Biochemist: The target is pyrroline-5-carboxylate reductase from Methylobacteriaceae, possibly a single domain of it: MSEFADLIARAVNPSMTREARESVYGVVKEAVQRLQTRDGMEPDDPRIALQQHLVEETIRDVEADIARFTSLEKLERAHAAQVADEAAAARRR

The starting design is a 90-residue minibinder: SKRELIIVELQLLLIGVKRVPVPDVMPRIKRLIRKLINKVQNENLTKKEVIRDFKKLKKDVLDLVKDKKKKQRIKDIFDEMFDVLQKVLN

Folding the sequences together gives this model.
């Protein structure tokens, strides 16, 4: 995994707002382009497209993981609330 | 948050600078950059303090690099990241 993809995976987590996550993604994409230019890559160099694809694939995977984590967390909270309500109802009987 | 973006920018600086072949001083350069990353993570720095510390980091790193061409490459990377950092702090 590229250093940029590793950075994204470490820097982005479910506690961040969507705007904060997208800001990280934008900053990384811009940095990749600037560093590729500094390395002397021509705009049509296929390594540019490959690196961009790897970064975009990582973003897609991170967003899918966050969505899955958020959905599981919501289900766990709903179950805990149901258990608490059932316990409270049993005590009133 | 701005703190998280500042840390990402400094980690991108580290990635970029590591690509310049100065193996004799690169461990010290990495240590200086990581020191600022840790400071941003652990303290509530003002915008002015982040800018000041970044400029000091730039000077300290460039002073370690003797090759004029490699020094200029590192300087250019710092200057580009400084521009992005100022946008983040805006």
């Amino acid at each position: 995994m590229s250093e940029f993809a590793d950075l994204i995976a470490r820097a982005v987590n479910p506690s961040m707002t969507r705007e904060a996550r997208e800001s990280v993604y934008g900053v990384v994409k811009e940095a990749v382009q600037r560093l590729q230019t500094r390395d002397g890559m021509e705009p049509d160099d296929p390594r540019i497209a490959l690196q961009q694809h790897l970064v975009e694939e990582t973003i897609r995977d991170v967003e899918a993981d966050i969505a899955r984590f958020t959905s599981l967390e919501k289900l766990e909270r709903a179950h805990a609330a149901q258990v608490a309500d059932e316990a409270a109802a049993a005590r009133r009987r | 948050s701005k703190r998280e973006l500042i840390i990402v920018e400094l980690q991108l600086l580290l990635i970029g600078v590591k690509r310049v072949p100065v193996p004799d001083v690169m461990p010290r350069i990495k240590r200086l950059i990581r020191k600022l990353i840790n400071k941003v993570q652990n303290e509530n720095l003002t915008k002015k303090e982040v800018i000041r510390d970044f400029k000091k980091l730039k000077k300290d790193v460039l002073d370690l690099v003797k090759d004029k061409k490699k020094k200029q490459r590192i300087k250019d990377i710092f200057d580009e990241m400084f521009d992005v950092l100022q946008k983040v702090l805006n």

Where do they meet?

Structural biologist: Binder helices 1 and 4 face a mostly helical site. The target offers nonpolar Phe4, Leu7, Val24, Val27 and Ala31, along with charged Glu3, Arg34, Arg38 and Asp39. All structures and binding effects here are computed, and none has been tested experimentally.

Biochemist: The first step on the binder is p.Ser1Gly. What happens?

Structural biologist: Ser1 sits in a loop with no lasting target contact. Predicted affinity is essentially unchanged, so the start remains the incumbent, our best design so far. Glycine finds no partner either, although binder Arg19 now touches target Phe4.

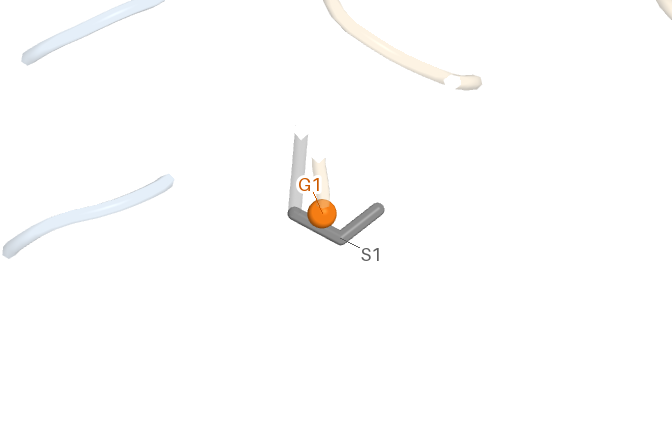
Binder p.Ser1Gly, with the old side chain gray and the new orange; target residues, blue in close-ups, are too distant to appear. These views use one predicted model apiece and draw its polar contacts as dashes; the text goes by what most predictions agree on, which may be fewer bonds.

Biochemist: What about p.Leu5Ser, in helix 1?

Structural biologist: Leu5 rests against target Ser23 and Val24. The modelled interface deteriorates, and the binder cannot be placed reliably. Small, polar serine probably covers that patch poorly.

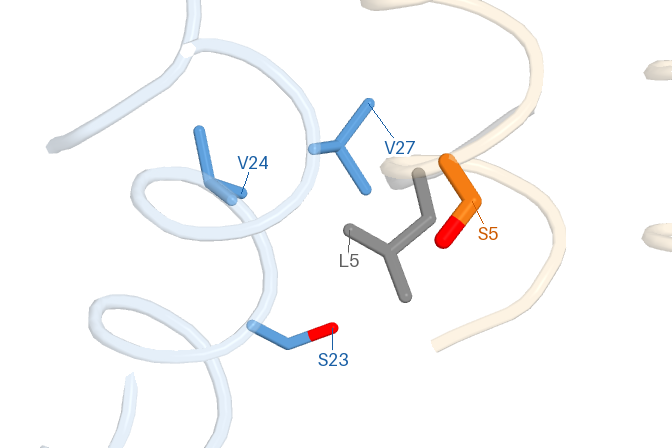
Binder p.Leu5Ser beside target Ser23, Val24 and Val27.

Biochemist: And p.Ile15Lys/p.Met81Phe together?

Structural biologist: Ile15 in helix 1 contacts target Glu3 and Phe4, while Met81 in helix 4 grazes target Arg34. Predicted affinity is lower, with no dependable binding arrangement. Charge beside an aromatic ring or added bulk could be responsible; the pair cannot tell us which.

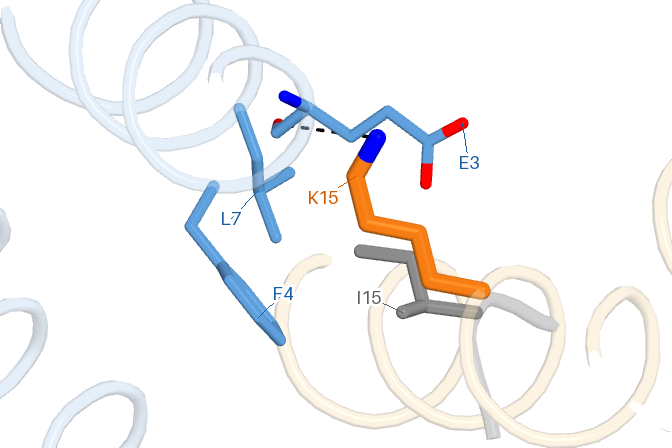
Binder p.Ile15Lys near target Glu3, Phe4 and Leu7.

Biochemist: What does p.Arg19Pro do?

Structural biologist: Arg19, in a loop, forms a salt bridge with target Asp39. The substitution is predicted to improve binding and joins the incumbent. Proline has no steady partner, but binder Glu9 gains a salt bridge to target Arg34, and binder Lys18 packs against target Glu3. Proline restricts the backbone, which may help position helix 1.

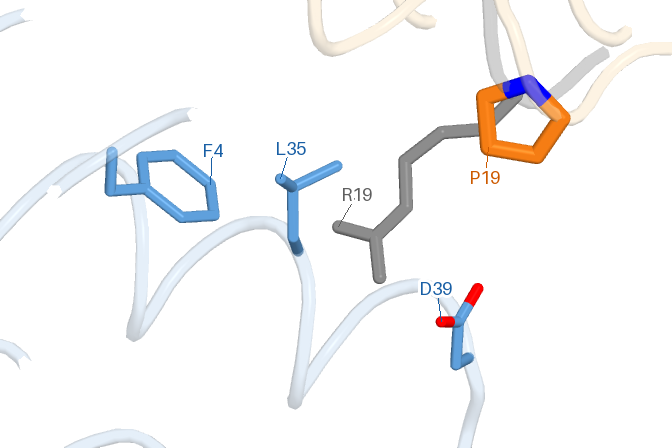
Binder p.Arg19Pro with target Phe4, Leu35 and Asp39.

Biochemist: How does p.Arg73Tyr/p.Glu80His fare in helix 4?

Structural biologist: Arg73 has no consistent contact here, whereas Glu80 lies against target Arg34 and pairs with both Arg34 and Arg38. The modelled interface deteriorates sharply, leaving the binder's position uncertain. Losing the acid is a plausible cause, though tyrosine may contribute.

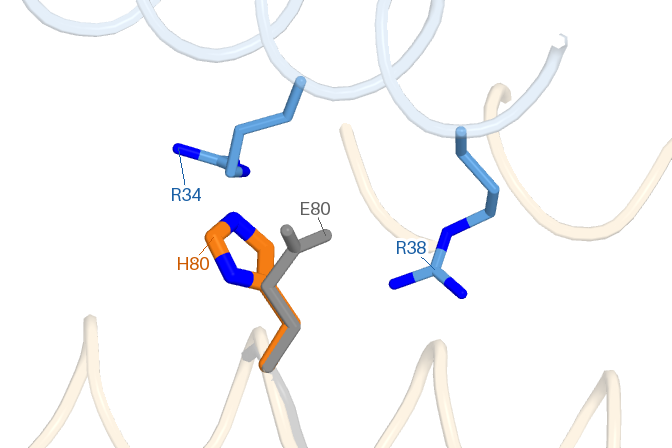
Binder p.Glu80His, overlaid on the earlier pose, with target Arg34 and Arg38.

Biochemist: And p.Glu80Lys alone?

Structural biologist: This replaces the same glutamate between the two target arginines. Predicted affinity is much lower, and no convincing complex emerges. Reversing the charge probably turns attraction into repulsion.

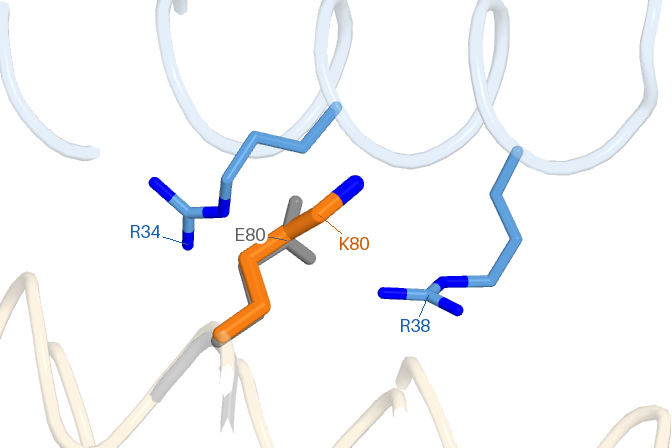
Binder p.Glu80Lys, overlaid on the earlier pose, with target Arg34 and Arg38.

Biochemist: What about nearby p.Ile77Asp?

Structural biologist: Ile77 leans on target Arg38. The substitution is predicted to impair binding, even though aspartate keeps that contact and adds a salt bridge. The ion pair may not repay the cost of stripping water from a charge and losing nonpolar surface. Aspartate also tends to weaken helices.

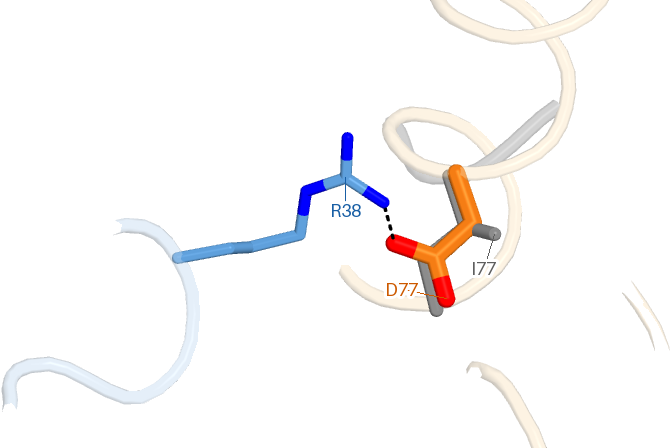
Binder p.Ile77Asp beside target Arg38.

Biochemist: How does p.Ile15Lys behave by itself?

Structural biologist: Ile15 still touches target Glu3 and Phe4. Predicted affinity is far lower than the incumbent's, with no reliable placement. Lysine could in principle pair with the glutamate, but nonpolar packing against the phenylalanine appears to matter more.

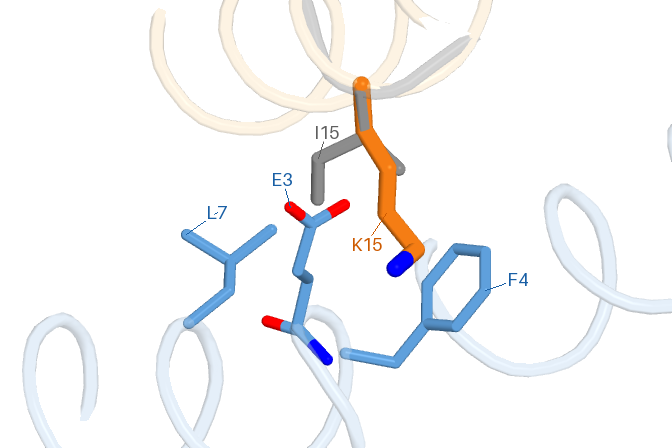
Binder p.Ile15Lys, overlaid on the earlier pose, with target Glu3, Phe4 and Leu7.

Biochemist: The next step is p.Glu4Ile, early in helix 1.

Structural biologist: Glu4 only brushes Met16, in a target loop. The modelled interface improves greatly, making this the incumbent. Isoleucine settles against that methionine, whose nonpolar side chain probably suits a hydrocarbon neighbour better than a carboxylate.

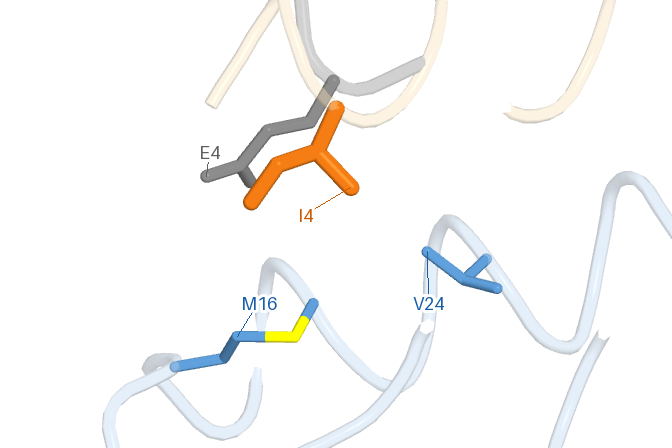
Binder p.Glu4Ile near target Met16 and Val24.

Biochemist: What follows from p.Glu80Asp?

Structural biologist: Glu80 bridges target Arg34 and Arg38. Predicted affinity stays about level, and the incumbent stands. Aspartate keeps the Arg38 salt bridge and the Arg34 packing, with a backbone hydrogen bond to Arg34 in place of that salt bridge. A shorter acid seems sufficient.

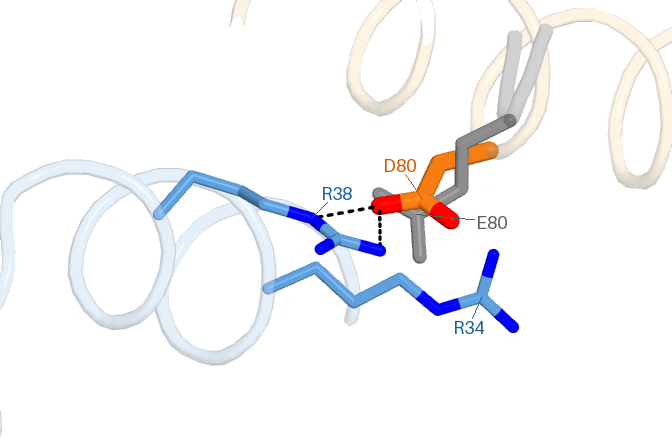
Binder p.Glu80Asp with target Arg34 and Arg38.

Biochemist: And p.Asp63Glu/p.Arg73Lys?

Structural biologist: Asp63 in helix 3 has no regular target partner, but in this incumbent Arg73 pairs with target Asp39. Together the substitutions are predicted to impair binding. Neither new residue holds a target contact. Lysine's shorter reach may explain the missing salt bridge, although an effect from position 63 cannot be excluded.

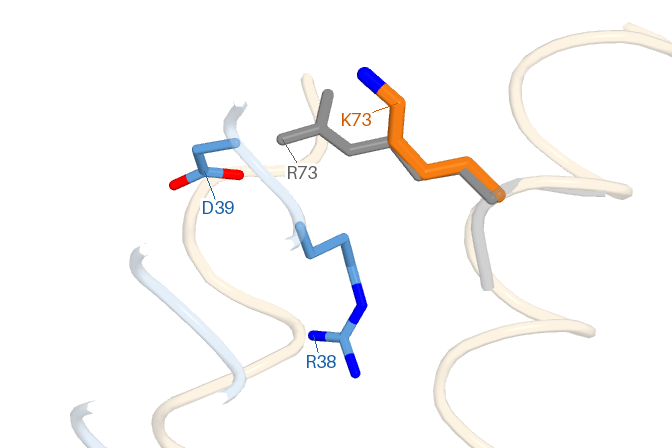
Binder p.Arg73Lys near target Arg38 and Asp39.

Biochemist: Back in helix 1, what about p.Leu12Ala/p.Ile15Phe?

Structural biologist: Leu12 nestles among target Phe4, Leu7, Val27 and Ala31, and Ile15 meets target Glu3 and Phe4. The modelled interface deteriorates severely, and the docking becomes uncertain. Alanine may leave a cavity while phenylalanine crowds its neighbours, but their effects are not separated.

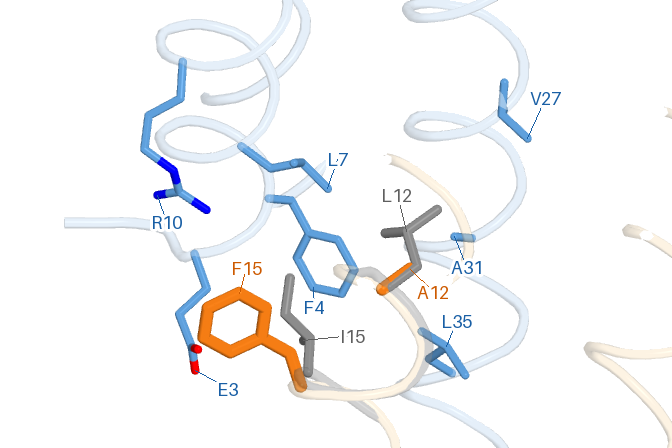
Binder p.Leu12Ala/p.Ile15Phe, overlaid on the earlier pose, with target residues including Glu3, Phe4, Leu7, Val27 and Ala31.

Biochemist: What happens with p.Glu80Asp/p.Val84Ile?

Structural biologist: Glu80 pairs with target Arg34 and Arg38, while Val84, a turn along helix 4, scarcely reaches Arg34. Predicted affinity is higher, and both substitutions enter the incumbent. Asp80 holds both salt bridges, and Ile84 contacts target Val27, Glu30, Ala31 and Arg34.

Binder Leu12, Ile77 and Met81 gain packing against target Val28, Leu35 and Ala31, respectively, while binder Glu9 and Pro19 lose contacts they had by now with target Val27 and Asp39. Since p.Glu80Asp alone makes little difference, the gain probably comes from isoleucine filling more space.

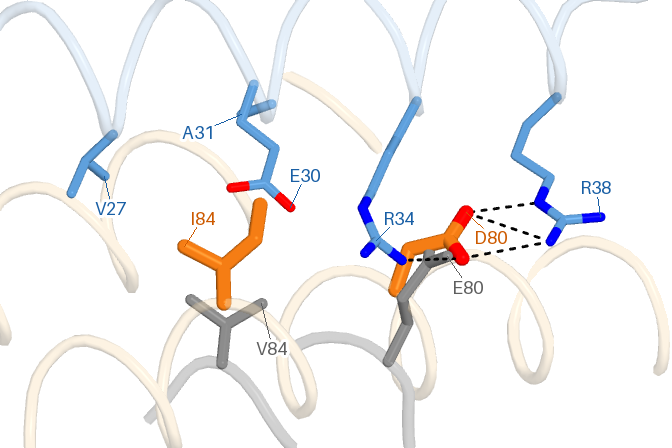
Binder p.Glu80Asp/p.Val84Ile with target Val27, Glu30, Ala31, Arg34 and Arg38.

Biochemist: And p.Met81Glu?

Structural biologist: Met81 now lies against target Ala31 and Leu35. The substitution is predicted to impair binding greatly, and no trustworthy arrangement results. It probably forces a charge onto a nonpolar patch.

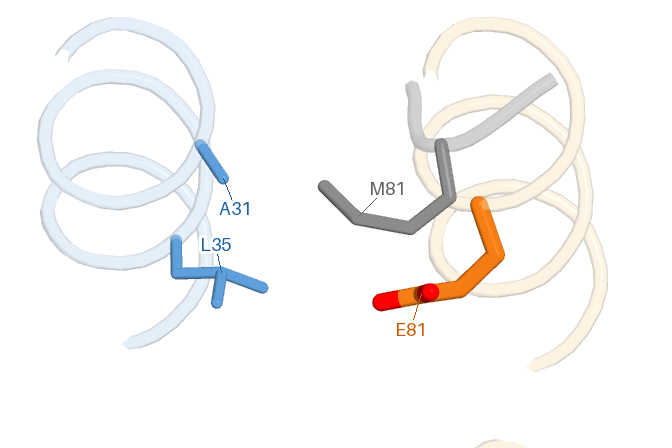
Binder p.Met81Glu, overlaid on the earlier pose, with target Ala31 and Leu35.

Biochemist: How does p.Ile4Leu compare?

Structural biologist: Ile4 contacts target Met16. Predicted affinity hardly moves, so isoleucine stays. Leucine touches both target Met16 and Val24, suggesting that either hydrophobic shape serves here.

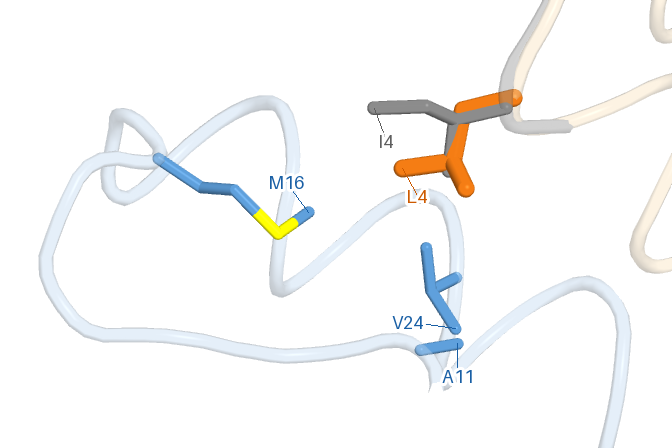
Binder p.Ile4Leu near target Ala11, Met16 and Val24.

Biochemist: What does p.Leu12Glu do?

Structural biologist: Leu12 is surrounded by target Phe4, Leu7, Val27, Val28 and Ala31. The modelled interface deteriorates, and the binder shifts. Glutamate meets target Ala31, Arg34 and Leu35, forming a salt bridge with the arginine. Binder Ile4 and Leu5 find new contacts, but binder Leu5, Arg73 and Asp76 lose interactions with target Ser23, Asp39 and Arg38, respectively. The new ion pair apparently cannot replace leucine's hydrophobic fit.

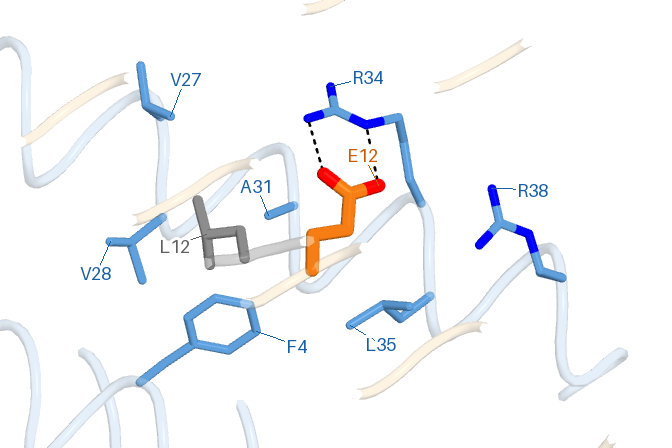
Binder p.Leu12Glu among target residues including Phe4, Ala31, Arg34 and Leu35.

Biochemist: What about p.Ile15Trp/p.Ile84Lys?

Structural biologist: Ile15 covers target Glu3 and Phe4, and Ile84 spans target Val27, Glu30, Ala31 and Arg34. Predicted affinity is much lower, without a credible bound position. Tryptophan may be too large, or lysine too polar, or both.

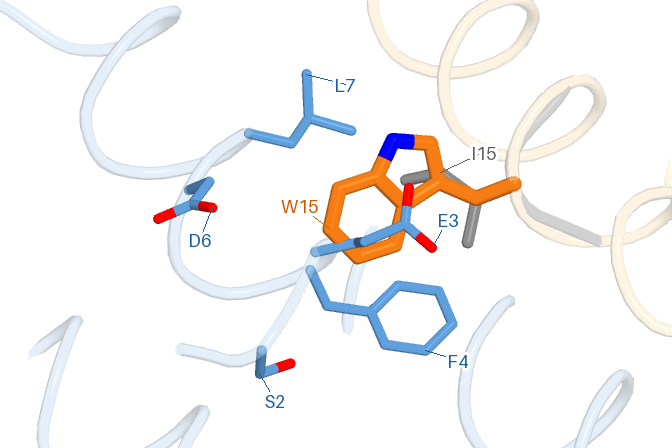
Binder p.Ile15Trp, overlaid on the earlier pose, with target residues including Glu3, Phe4 and Leu7.

Biochemist: And p.Asp76Glu, in helix 4?

Structural biologist: Asp76 packs and forms a salt bridge with target Arg38. Predicted binding is about the same, and the incumbent is retained. Glutamate preserves both interactions, so the acid's length seems unimportant.

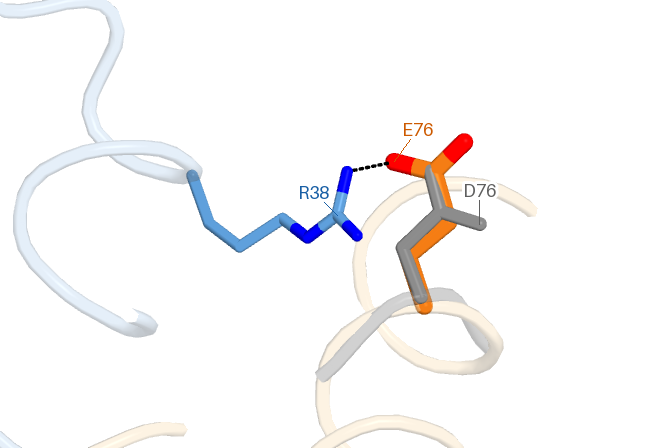
Binder p.Asp76Glu beside target Arg38.

Biochemist: How does p.Leu5Val/p.Leu12Phe fare?

Structural biologist: Leu5 touches target Ser23 and Val24, and Leu12 occupies the patch around target Phe4, Leu7 and Val27. Predicted affinity is lower. Val5 contacts target Val27 instead, while Phe12 gives up that residue and adds target Val32 and Leu35. Binder Val8 and Glu9 gain contacts too, but binder Arg73 and Asp76 lose their salt bridges. Repacking helix 1 may come at helix 4's expense, though neither substitution can be singled out.

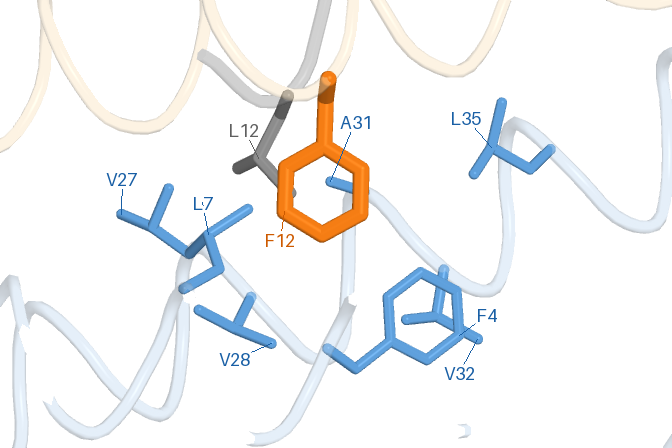
Binder p.Leu12Phe among target residues including Phe4, Leu7, Val32 and Leu35.

Biochemist: Which design comes out best overall?

Structural biologist: The one carrying p.Glu4Ile/p.Arg19Pro/p.Glu80Asp/p.Val84Ile. Its predicted affinity is much higher than the start's, and its interface is modelled with confidence. Its sequence is: SKRILIIVELQLLLIGVKPVPVPDVMPRIKRLIRKLINKVQNENLTKKEVIRDFKKLKKDVLDLVKDKKKKQRIKDIFDDMFDILQKVLN

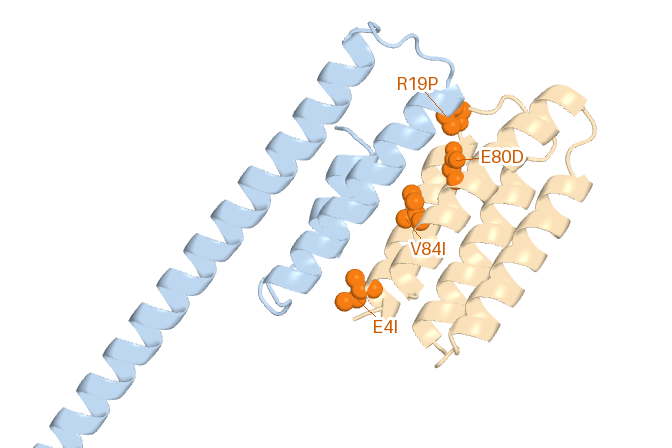
The final complex, with the target pale blue, the binder pale orange and side chains that differ from the start as orange spheres.

Biochemist: So what does this target want from a binder?

Structural biologist: The predictions favor a nonpolar face across two helices. On binder helix 1, that means isoleucine or leucine at position 4 for target Met16, Leu5 and Val8 for target Val24, and Leu12 and Ile15 around target Phe4, with proline at 19 in the following loop. On helix 4, Ile77, Met81 and Ile84 together cover target Val27, Ala31 and Leu35.

Around that face, they favor complementary charges: either acid at binder positions 76 and 80 for target Arg38 and Arg34, and probably arginine at 73 for target Asp39. In the final model, binder Lys18, Asp83 and Lys87 also pair with target Glu3, Arg34 and Glu30, respectively, although Lys87 sits near the like charge of Arg34.

The predictions argue against serine at binder position 5, lysine at 15 or 80, and acids at 12, 77 or 81, even where giving up the hydrophobic side chain brings a new salt bridge.